Designing an antibody Fv against a HicA toxin

The target is a type II toxin-antitoxin system HicA family toxin from Bacteroidaceae.

Target sequence: MILIFVSLRRGSSVLHNFFVKLLKRKEAGVKYNELERLLKKAGCKLVDDGGRHPTWFSPKTGKHFQTSHHKSEEVKPGTLKSIKRDAGID

Starting Fv, numbered sequentially along its heavy (H:) and light (L:) chains: VH: QVQLVESGGGLIQPGGSLRLSCAVSGFTFSKKAMTWVRQAPGKGLEWVSVIYLGGDADYADSVVGRFTISRDNSKNTLYLQMNSLRAEDTAVYYCASVSFTPDKPGAMEYWGQGTLVTVSS VL: DIQMTQSPSTLSASVGDRVTITCRASQSIGNPLAWYQQKPGKAPKLLIYDASKLQSGVPSRFSGSGSGTEFTLTISSLQPDDFATYYCQQFSSSLSFTFGQGTKVDIK

The predicted pose of the binder on its target:
């Protein structure tokens, strides 16, 4: 029932928000591309991509933190917890 | 050699529009955040806008809704579309690159020499 | 918004003087504070980043210090090339960049 009414605009933005909520609750099994979607939705900004690691900024916490150029790799659980804390989404 | 060159400034009447350009060479443009900073004659520096790598942008309150920052990574060019111009928008407009590395958070590292915009009847 | 207030607004000094310029934030900020030098008709030049780190190519007579709400730029022995206007700049969690109003250093 709820999923039927979730898609008012080409089906993407409301379903995207639902997947973002699910990803926020995960503590493992998150790939870097999924994490970066979560970061963008949470208001974090990608501020540098010319170094060894992509650099993000969180306006909620005022912190900079790194992700990975290896977008399909699973984020290690400890790293995921640390990034969520620095991003302000834990 | 890093080079930033602004263009598109000039004299415009209030209510008019201008588009500024900033041509960049000497670093990988697509991997840096970029900013516009302006300076009214005889006055201090005022931040105008920033554009991040993903295309997100932020604006100073004095210009939000009237100015639009954009970038074309294939041309290594930063733009500022200025609409509904007012006399208080009269300034030299500088483009600059912004470093956000952990050791240089938010520093405006490389600057152009500026382009003058005069808004006057 | 975070307001940045520099003091003094102007100062007169002689070659060889020690010069100190203060920048105060209206609320506590982290350390992403930068200092710029600007000469008439020229673009600003980055001197100090992250409150205390010297940009490459900047003479060692320039130094920065401070944290929280109060930051200083010091020129240990003023040289003729140092007569200019100096600006502090912060970047904060409000996603804004704010400059101080500037400090003009004139020859005495």
């Amino acid at each position: 029932m709820i999923l039927i009414f979730v898609s008012l605009r080409r089906g993407s933005s409301v379903l995207h928000n639902f997947f973002v909520k699910l990803l926020k609750r995960k503590e493992a099994g998150v790939k870097y591309n999924e994490l970066e979607r979560l970061l963008k939705k949470a208001g974090c900004k990608l501020v540098d991509d010319g170094g060894r690691h992509p650099t993000w900024f969180s306006p909620k916490t005022g912190k900079h933190f790194q992700t990975s150029h290896h977008k399909s790799e699973e984020v290690k659980p400890g790293t995921l917890k640390s990034i969520k804390r620095d991003a302000g989404i834990d | 050699q890093v080079q930033l060159v602004e263009s598109g400034g000039g004299l415009i009447q209030p209510g008019g529009s201008l588009r500024l350009s900033c041509a960049v060479s000497g670093f990988t443009f697509s991997k840096k955040a970029m900013t516009w900073v302006r300076q009214a004659p005889g006055k201090g520096l005022e931040w105008v806008s920033v554009i991040y790598l993903g295309g997100d942008a932020d604006y100073a309150d004095s210009v939000v809704g009237r100015f639009t920052i954009s970038r074309d990574n294939s041309k290594n060019t930063l733009y500022l579309q200025m609409n509904s111009l007012r006399a208080e928008d009269t300034a030299v407009y500088y483009c600059a690159s912004v470093s956000f590395t952990p050791d240089k958070p938010g520093a405006m590292e490389y600057w152009g020499q500026g382009t003058l915009v005069t808004v006057s009847s | 918004d975070i307001q940045m207030t520099q003091s003094p607004s102007t100062l007169s000094a002689s070659v060889g003087d020690r010069v100190t310029i203060t920048c105060r934030a209206s609320q506590s900020i982290g350390n992403p504070l930068a200092w710029y030098q600007q000469k008439p008709g020229k673009a600003p030049k980055l001197l100090i980043y992250d409150a205390s780190k010297l940009q490459s190519g900047v003479p060692s007579r320039f130094s920065g210090s401070g944290s929280g709400t109060e930051f200083t730029l010091t020129i240990s022995s003023l040289q003729p090339d140092d007569f200019a206007t100096y600006y502090c700049q912060q970047f904060s969690s409000s996603l804004s960049f704010t400059f101080g109003q500037g400090t003009k250093v004139d020859i005495k």

Every structure and binding outcome here is a prediction, with no laboratory measurement behind it.

1. Problem: Can H:K31R/H:A33K, in CDR-H1, be regarded as beneficial for engaging the target? Solution: No, it is predicted to be detrimental. The replacements keep one positive charge and add another, but neither this design nor the starting Fv docks reliably, so contacts cannot explain the result.

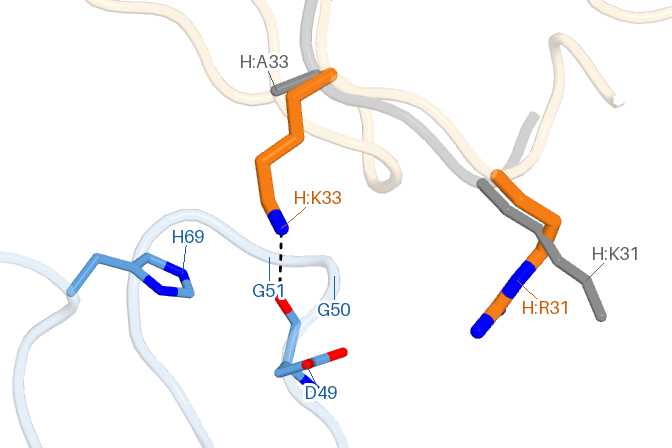
H:K31R/H:A33K with target Asp49, Gly50 and His69, the old binder overlaid on the new pose; old side chains are gray, new ones orange and target residues blue. Only one of the repeated predictions is pictured each time, with dashes for its possible hydrogen bonds; the text counts only contacts that most of the models share.

2. Problem: Would you expect L:F91M/L:S93L to help this binder engage the target? Solution: No, it is expected to hinder engagement. CDR-L3 trades a ring for a flexible chain and a hydroxyl for a hydrophobic branch, and its placement remains uncertain.

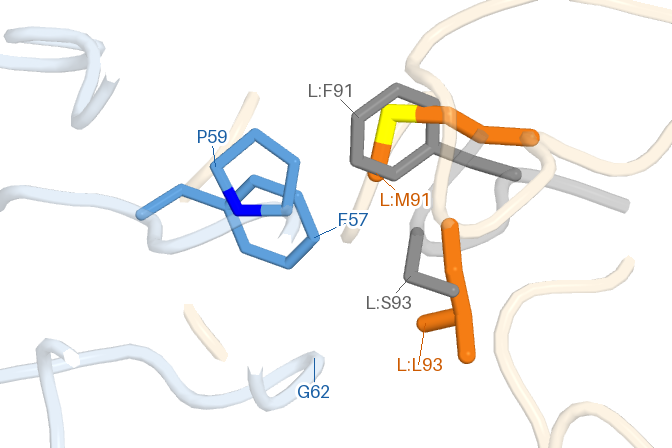
L:F91M/L:S93L with target Phe57, Pro59 and Gly62.

3. Problem: Is H:Y52W/H:F100I/L:F91W best tagged better, worse or tie? Solution: Worse, by prediction. Two rings grow and a third becomes aliphatic, across three loops, with no dependable binding mode to interpret.

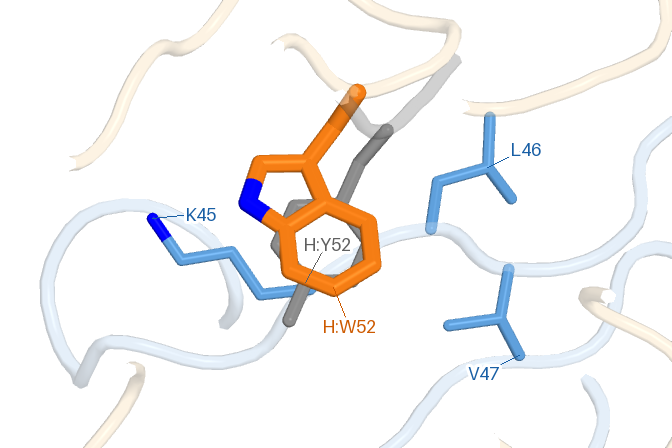
H:Y52W with target Lys45, Leu46 and Val47.

4. Problem: Does H:K32R/H:L53H/H:D56Q weaken or strengthen binding? Solution: It weakens predicted binding. CDR-H1 keeps its charge while CDR-H2 loses a hydrophobic side chain and an acid. Again no pose is trustworthy, and the starting Fv remains the running best.

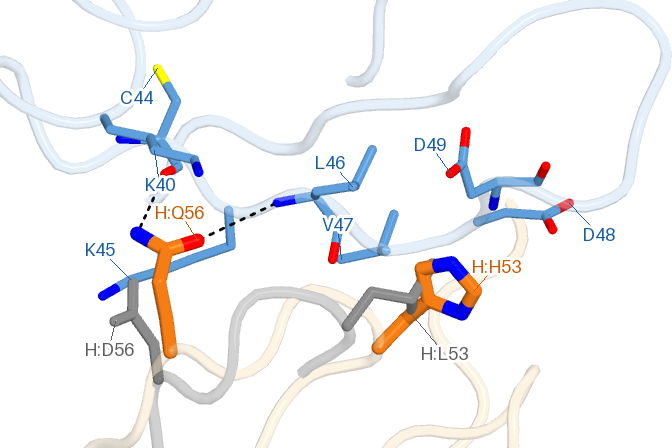
H:L53H/H:D56Q with target Lys40 and Cys44 through Asp49.

5. Problem: Does binding get worse or better with H:L53V/H:D56Q/H:F100L? Solution: Better, most likely, and this becomes the running best. A well-defined pose now appears. H:Val53 forms a backbone-to-backbone hydrogen bond with target Leu46 and rests against Leu46 and Val47, a strand-like pairing that suits a beta-branched residue. H:Gln56 hydrogen-bonds to the target's Cys44 backbone and lies along Lys45. In CDR-H3, H:Leu100 covers target Val47 while its backbone bonds to His64. No single replacement can take the credit.

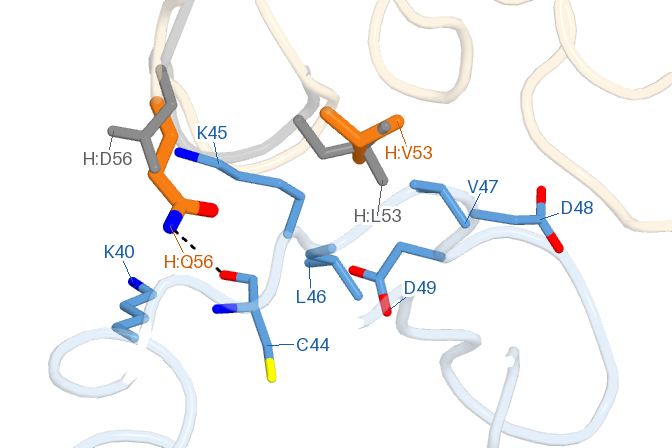
H:L53V/H:D56Q with target Lys40 and Cys44 through Asp49.

6. Problem: Does H:P102T leave binding better or worse than in the running best? Solution: Worse, as modelled. Both proline and threonine touch target His64, so contacts do not explain the drop. Proline's rigid ring may help hold CDR-H3 in shape.

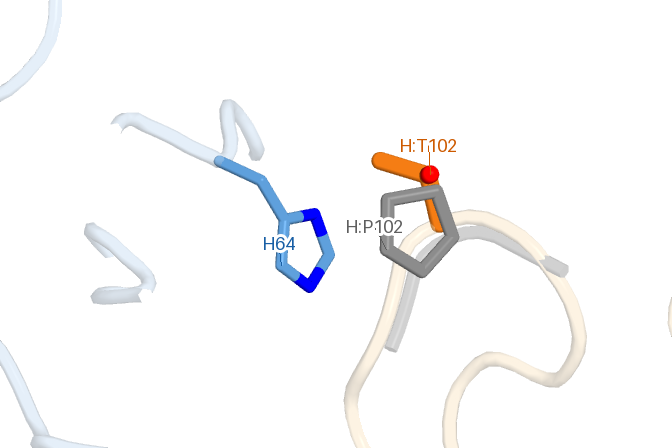
H:P102T with target His64.

7. Problem: Can L:F91M alone be regarded as beneficial? Solution: No, it is predicted to be inconsequential, and it is not kept. L:Phe91 leans on target Phe57, whereas methionine finds no lasting partner, and L:Leu95 also loses target Pro59. These contacts appear dispensable here.

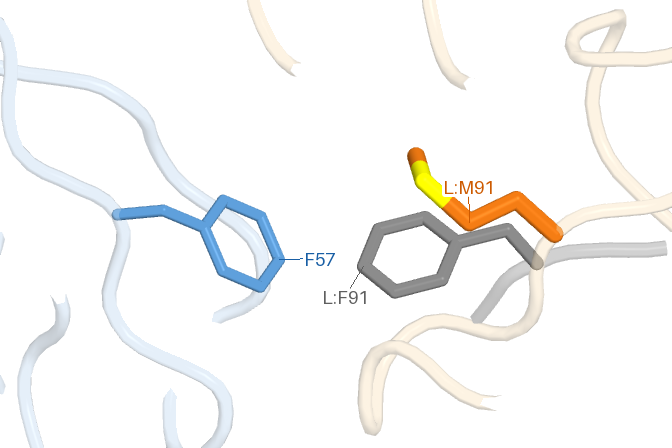
L:F91M with target Phe57.

8. Problem: Would you expect H:D103T/L:L95I to help engagement? Solution: Yes, it should help, and both replacements carry forward. H:103 sheds a negative charge but has no stable target contact before or after. L:Ile95 keeps leucine's hydrophobic contacts with target Phe57 and Pro59 and gives up Lys45, while H:Tyr52 gains target Val47. The Fv may sit more snugly, though neither replacement is tested alone.

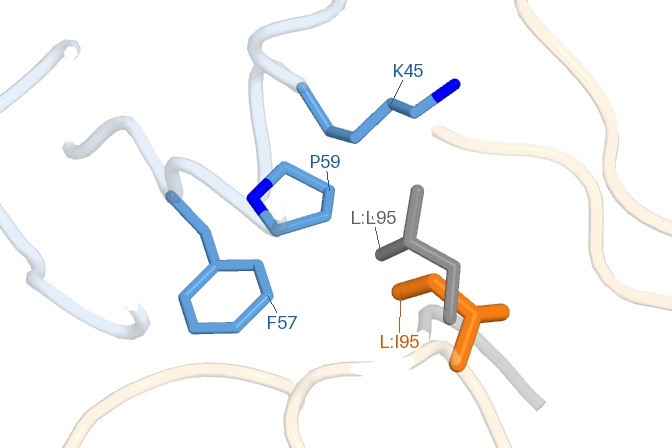
L:L95I with target Lys45, Phe57 and Pro59.

9. Problem: Which tag fits H:P102L: better, worse or tie? Solution: The prediction is worse. Leucine preserves the contact with target His64. Since polar threonine and nonpolar leucine both fall short, proline's backbone constraint is probably what matters.

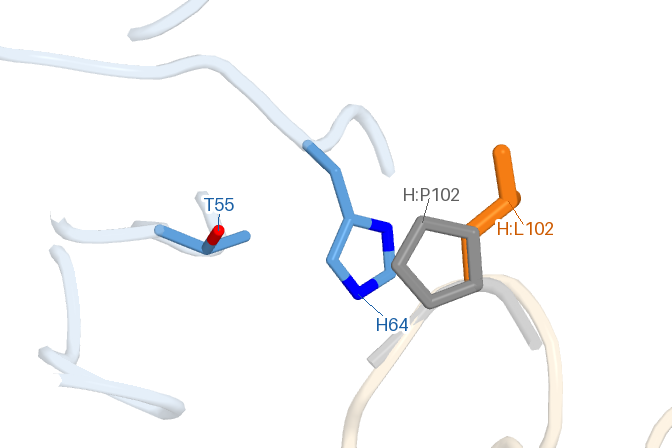
H:P102L with target Thr55 and His64.

10. Problem: Does H:Y52W/H:V53T weaken or strengthen binding? Solution: It greatly weakens predicted binding. In the running best, H:Tyr52 lies against target Lys45 and Val47, and H:Val53 pairs with Leu46; this design has no reliable pose. The larger ring may crowd the strand, or threonine's hydroxyl may suit its nonpolar surface poorly.

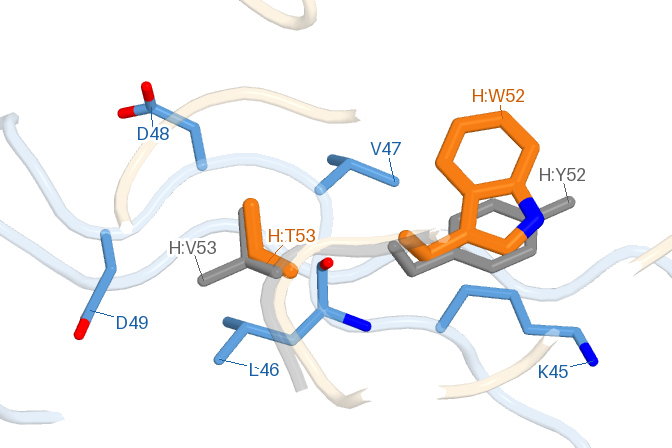
H:Y52W/H:V53T overlaid on the earlier pose, with target Lys45 through Asp49.

11. Problem: Does binding get worse or better with H:L100Q? Solution: Much worse, most likely. Glutamine still touches target Val47 and reaches Asp48, but the backbone bond to His64 disappears and the Fv shifts. H:Pro105 takes over target His64 from H:Pro102, H:Thr101 leaves Asp48, and L:Ile95 leaves Phe57. An amide seems a poor cover for hydrophobic Val47.

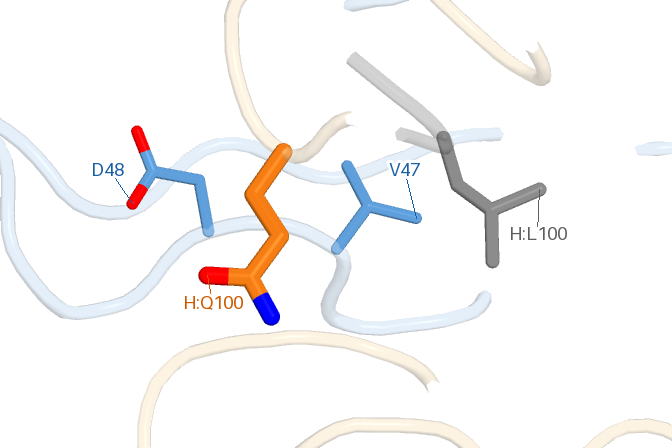
H:L100Q with target Val47 and Asp48, the old binder overlaid on the new pose.

12. Problem: Is binding with H:L100N better or worse than in the running best? Solution: Far worse, as computed. Leucine engages target Val47 and His64, but with asparagine no credible pose remains. The two are similar in size, which points to polarity as the likely difficulty.

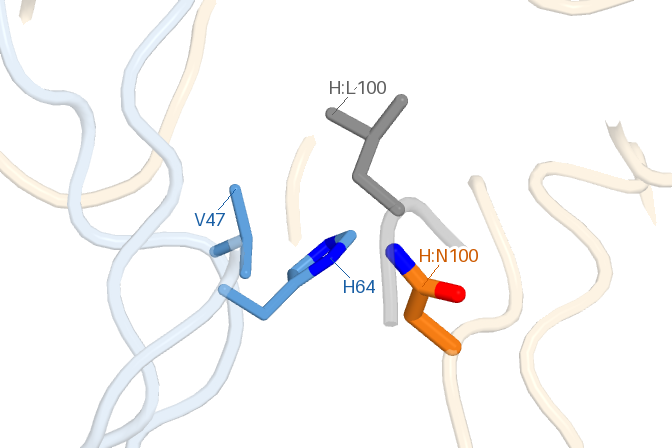
H:L100N overlaid on the earlier pose, with target Val47 and His64.

13. Problem: Can L:F91R/L:S93I be regarded as beneficial? Solution: No, it is predicted to be highly detrimental. L:Arg91 still meets target Phe57, but L:Ile95 loses it. L:Ser93 grazes target Phe57, Pro59 and Gly62, and isoleucine brushes only the last two. Charge beside this nonpolar patch may be costly, though the added bulk at L:93 could also contribute.

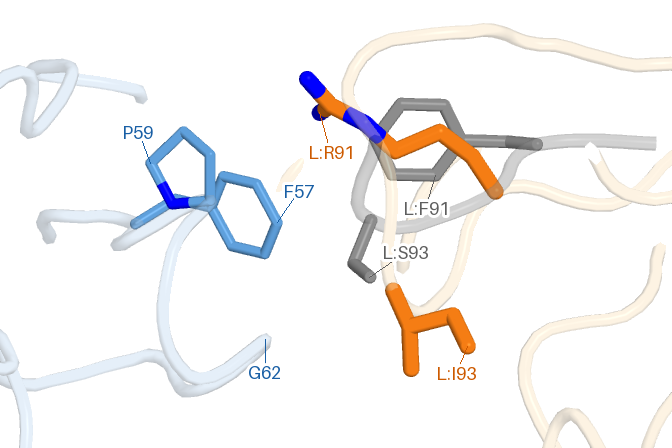
L:F91R/L:S93I with target Phe57, Pro59 and Gly62.

14. Problem: Would you expect L:F91E to help engagement? Solution: No, it should hinder engagement severely. An acid replaces the ring that meets target Phe57, and docking becomes uncertain. Because methionine is tolerated without that contact, the likelier penalty is placing a charge here.

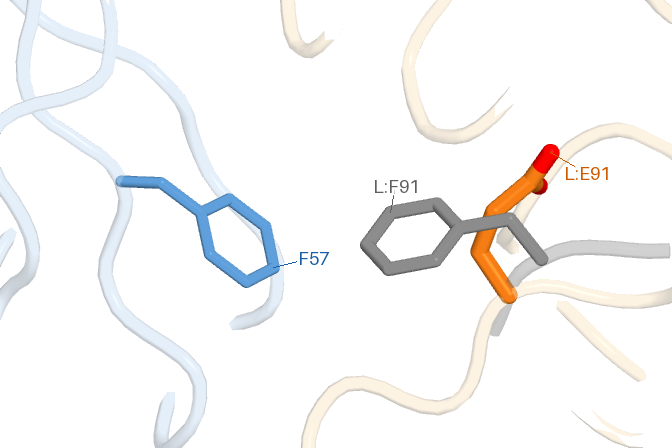
L:F91E with target Phe57.

15. Problem: How would you tag H:K31N/H:V53W: better, worse or tie? Solution: Worse, by a wide predicted margin. H:Lys31 lies against the target's Asp49 and Gly50 loop, and H:Val53 against its Leu46 strand; the new design has no settled pose. Tryptophan may be too large for the strand pairing, and asparagine removes a positive charge near an acid. Their effects cannot be separated.

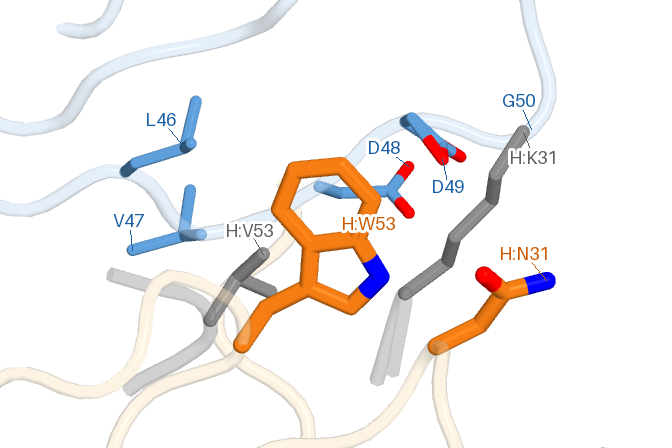
H:K31N/H:V53W with target Leu46 through Gly50.

16. Problem: Does H:D58N/L:S93D weaken or strengthen binding? Solution: It sharply weakens predicted binding. H:Asp58 forms a salt bridge with target Lys45 that neutral asparagine cannot make, and L:Asp93 brings charge to where serine skims target Phe57, Pro59 and Gly62. Either could explain why the pose is no longer dependable.

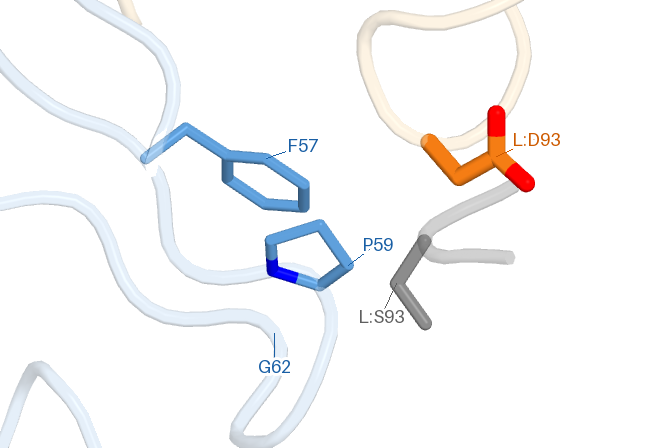
L:S93D with target Phe57, Pro59 and Gly62.

17. Problem: Does binding get worse or better with H:G54L? Solution: Much better, most likely, and this becomes the running best. Glycine offers only a backbone hydrogen bond to Lys40, in a target helix. Leucine keeps that bond and nestles against target Lys40, Leu46 and Trp56, apparently filling a vacant hydrophobic niche. H:Val53 also gains contact with target Asp48, and H:Gln56 with Lys40.

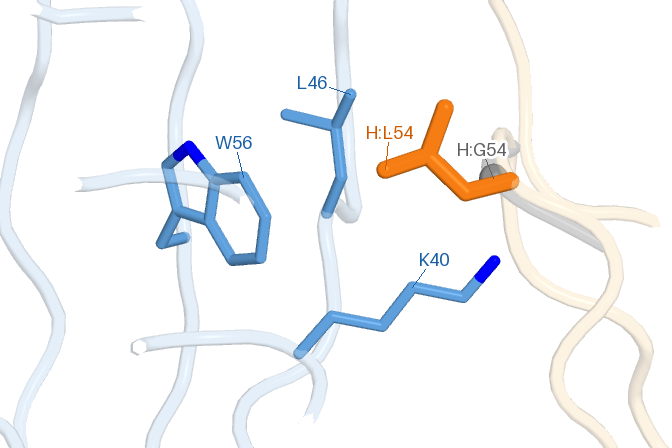
H:G54L with target Lys40, Leu46 and Trp56.

18. Problem: Does H:D58N/H:L100F/L:S93L leave binding better or worse than in the running best? Solution: Far worse, as modelled. The salt bridge to target Lys45 dwindles to a glancing contact from H:Asn58. H:Phe100 retains target Val47 but loses the backbone bond to His64, and L:Leu93 now presses on Gly62. H:Val53 and H:Thr101 both lose target Asp48, and H:Gln56 loses Lys40. The missing polar bonds plausibly matter, but no replacement is isolated.

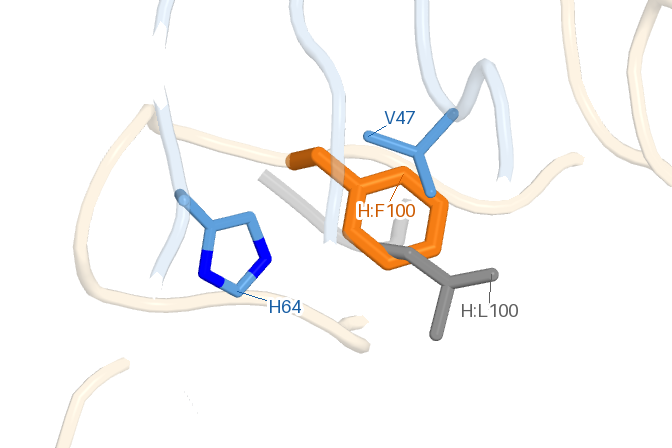
H:L100F with target Val47 and His64.

The overall best is design 17, carrying H:L53V/H:G54L/H:D56Q/H:F100L/H:D103T/L:L95I. It has a confidently modelled interface and is predicted to bind far better than the starting Fv.

Final sequence: VH: QVQLVESGGGLIQPGGSLRLSCAVSGFTFSKKAMTWVRQAPGKGLEWVSVIYVLGQADYADSVVGRFTISRDNSKNTLYLQMNSLRAEDTAVYYCASVSLTPTKPGAMEYWGQGTLVTVSS VL: DIQMTQSPSTLSASVGDRVTITCRASQSIGNPLAWYQQKPGKAPKLLIYDASKLQSGVPSRFSGSGSGTEFTLTISSLQPDDFATYYCQQFSSSISFTFGQGTKVDIK

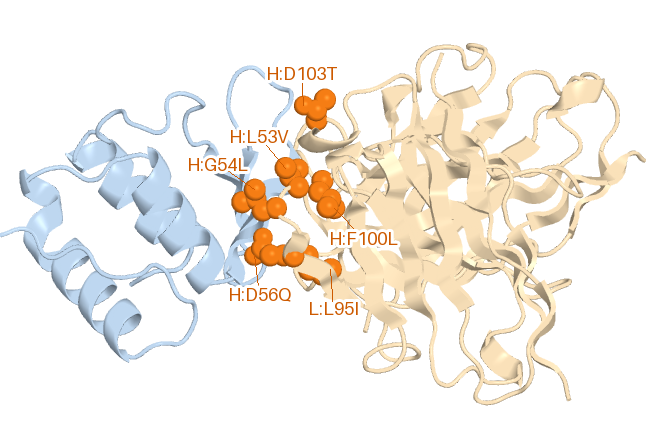
The final complex, with the target pale blue, the binder pale orange and side chains that differ from the start as orange spheres.

The predictions favor a binder built along the target strand from Cys44 to Asp48. CDR-H2 carries much of this interface, with compact H:Val53 pairing with Leu46, aromatic H:Tyr52 over Lys45 and Val47, and hydrophobic H:Leu54 among Lys40, Leu46 and Trp56. Polar partners flank this core: H:Gln56 bonds to the target's Cys44 backbone, acidic H:Asp58 pairs with Lys45, basic H:Lys32 with Asp48, and H:Lys31 bonds backbone to backbone with Asp49.

In CDR-H3, the models prefer leucine at H:100 to cover target Val47 and proline at H:102 beside His64. In CDR-L3, they favor nonpolar side chains at L:91 and L:95, facing target Phe57 and Pro59.

The clearest things to avoid are amide side chains at H:100, an acid at L:91 and replacing H:Pro102. Tryptophan at H:52 or H:53, arginine at L:91, replacing L:Ser93 and neutralizing H:Asp58 also accompany poorer predictions, though only in combination with other replacements.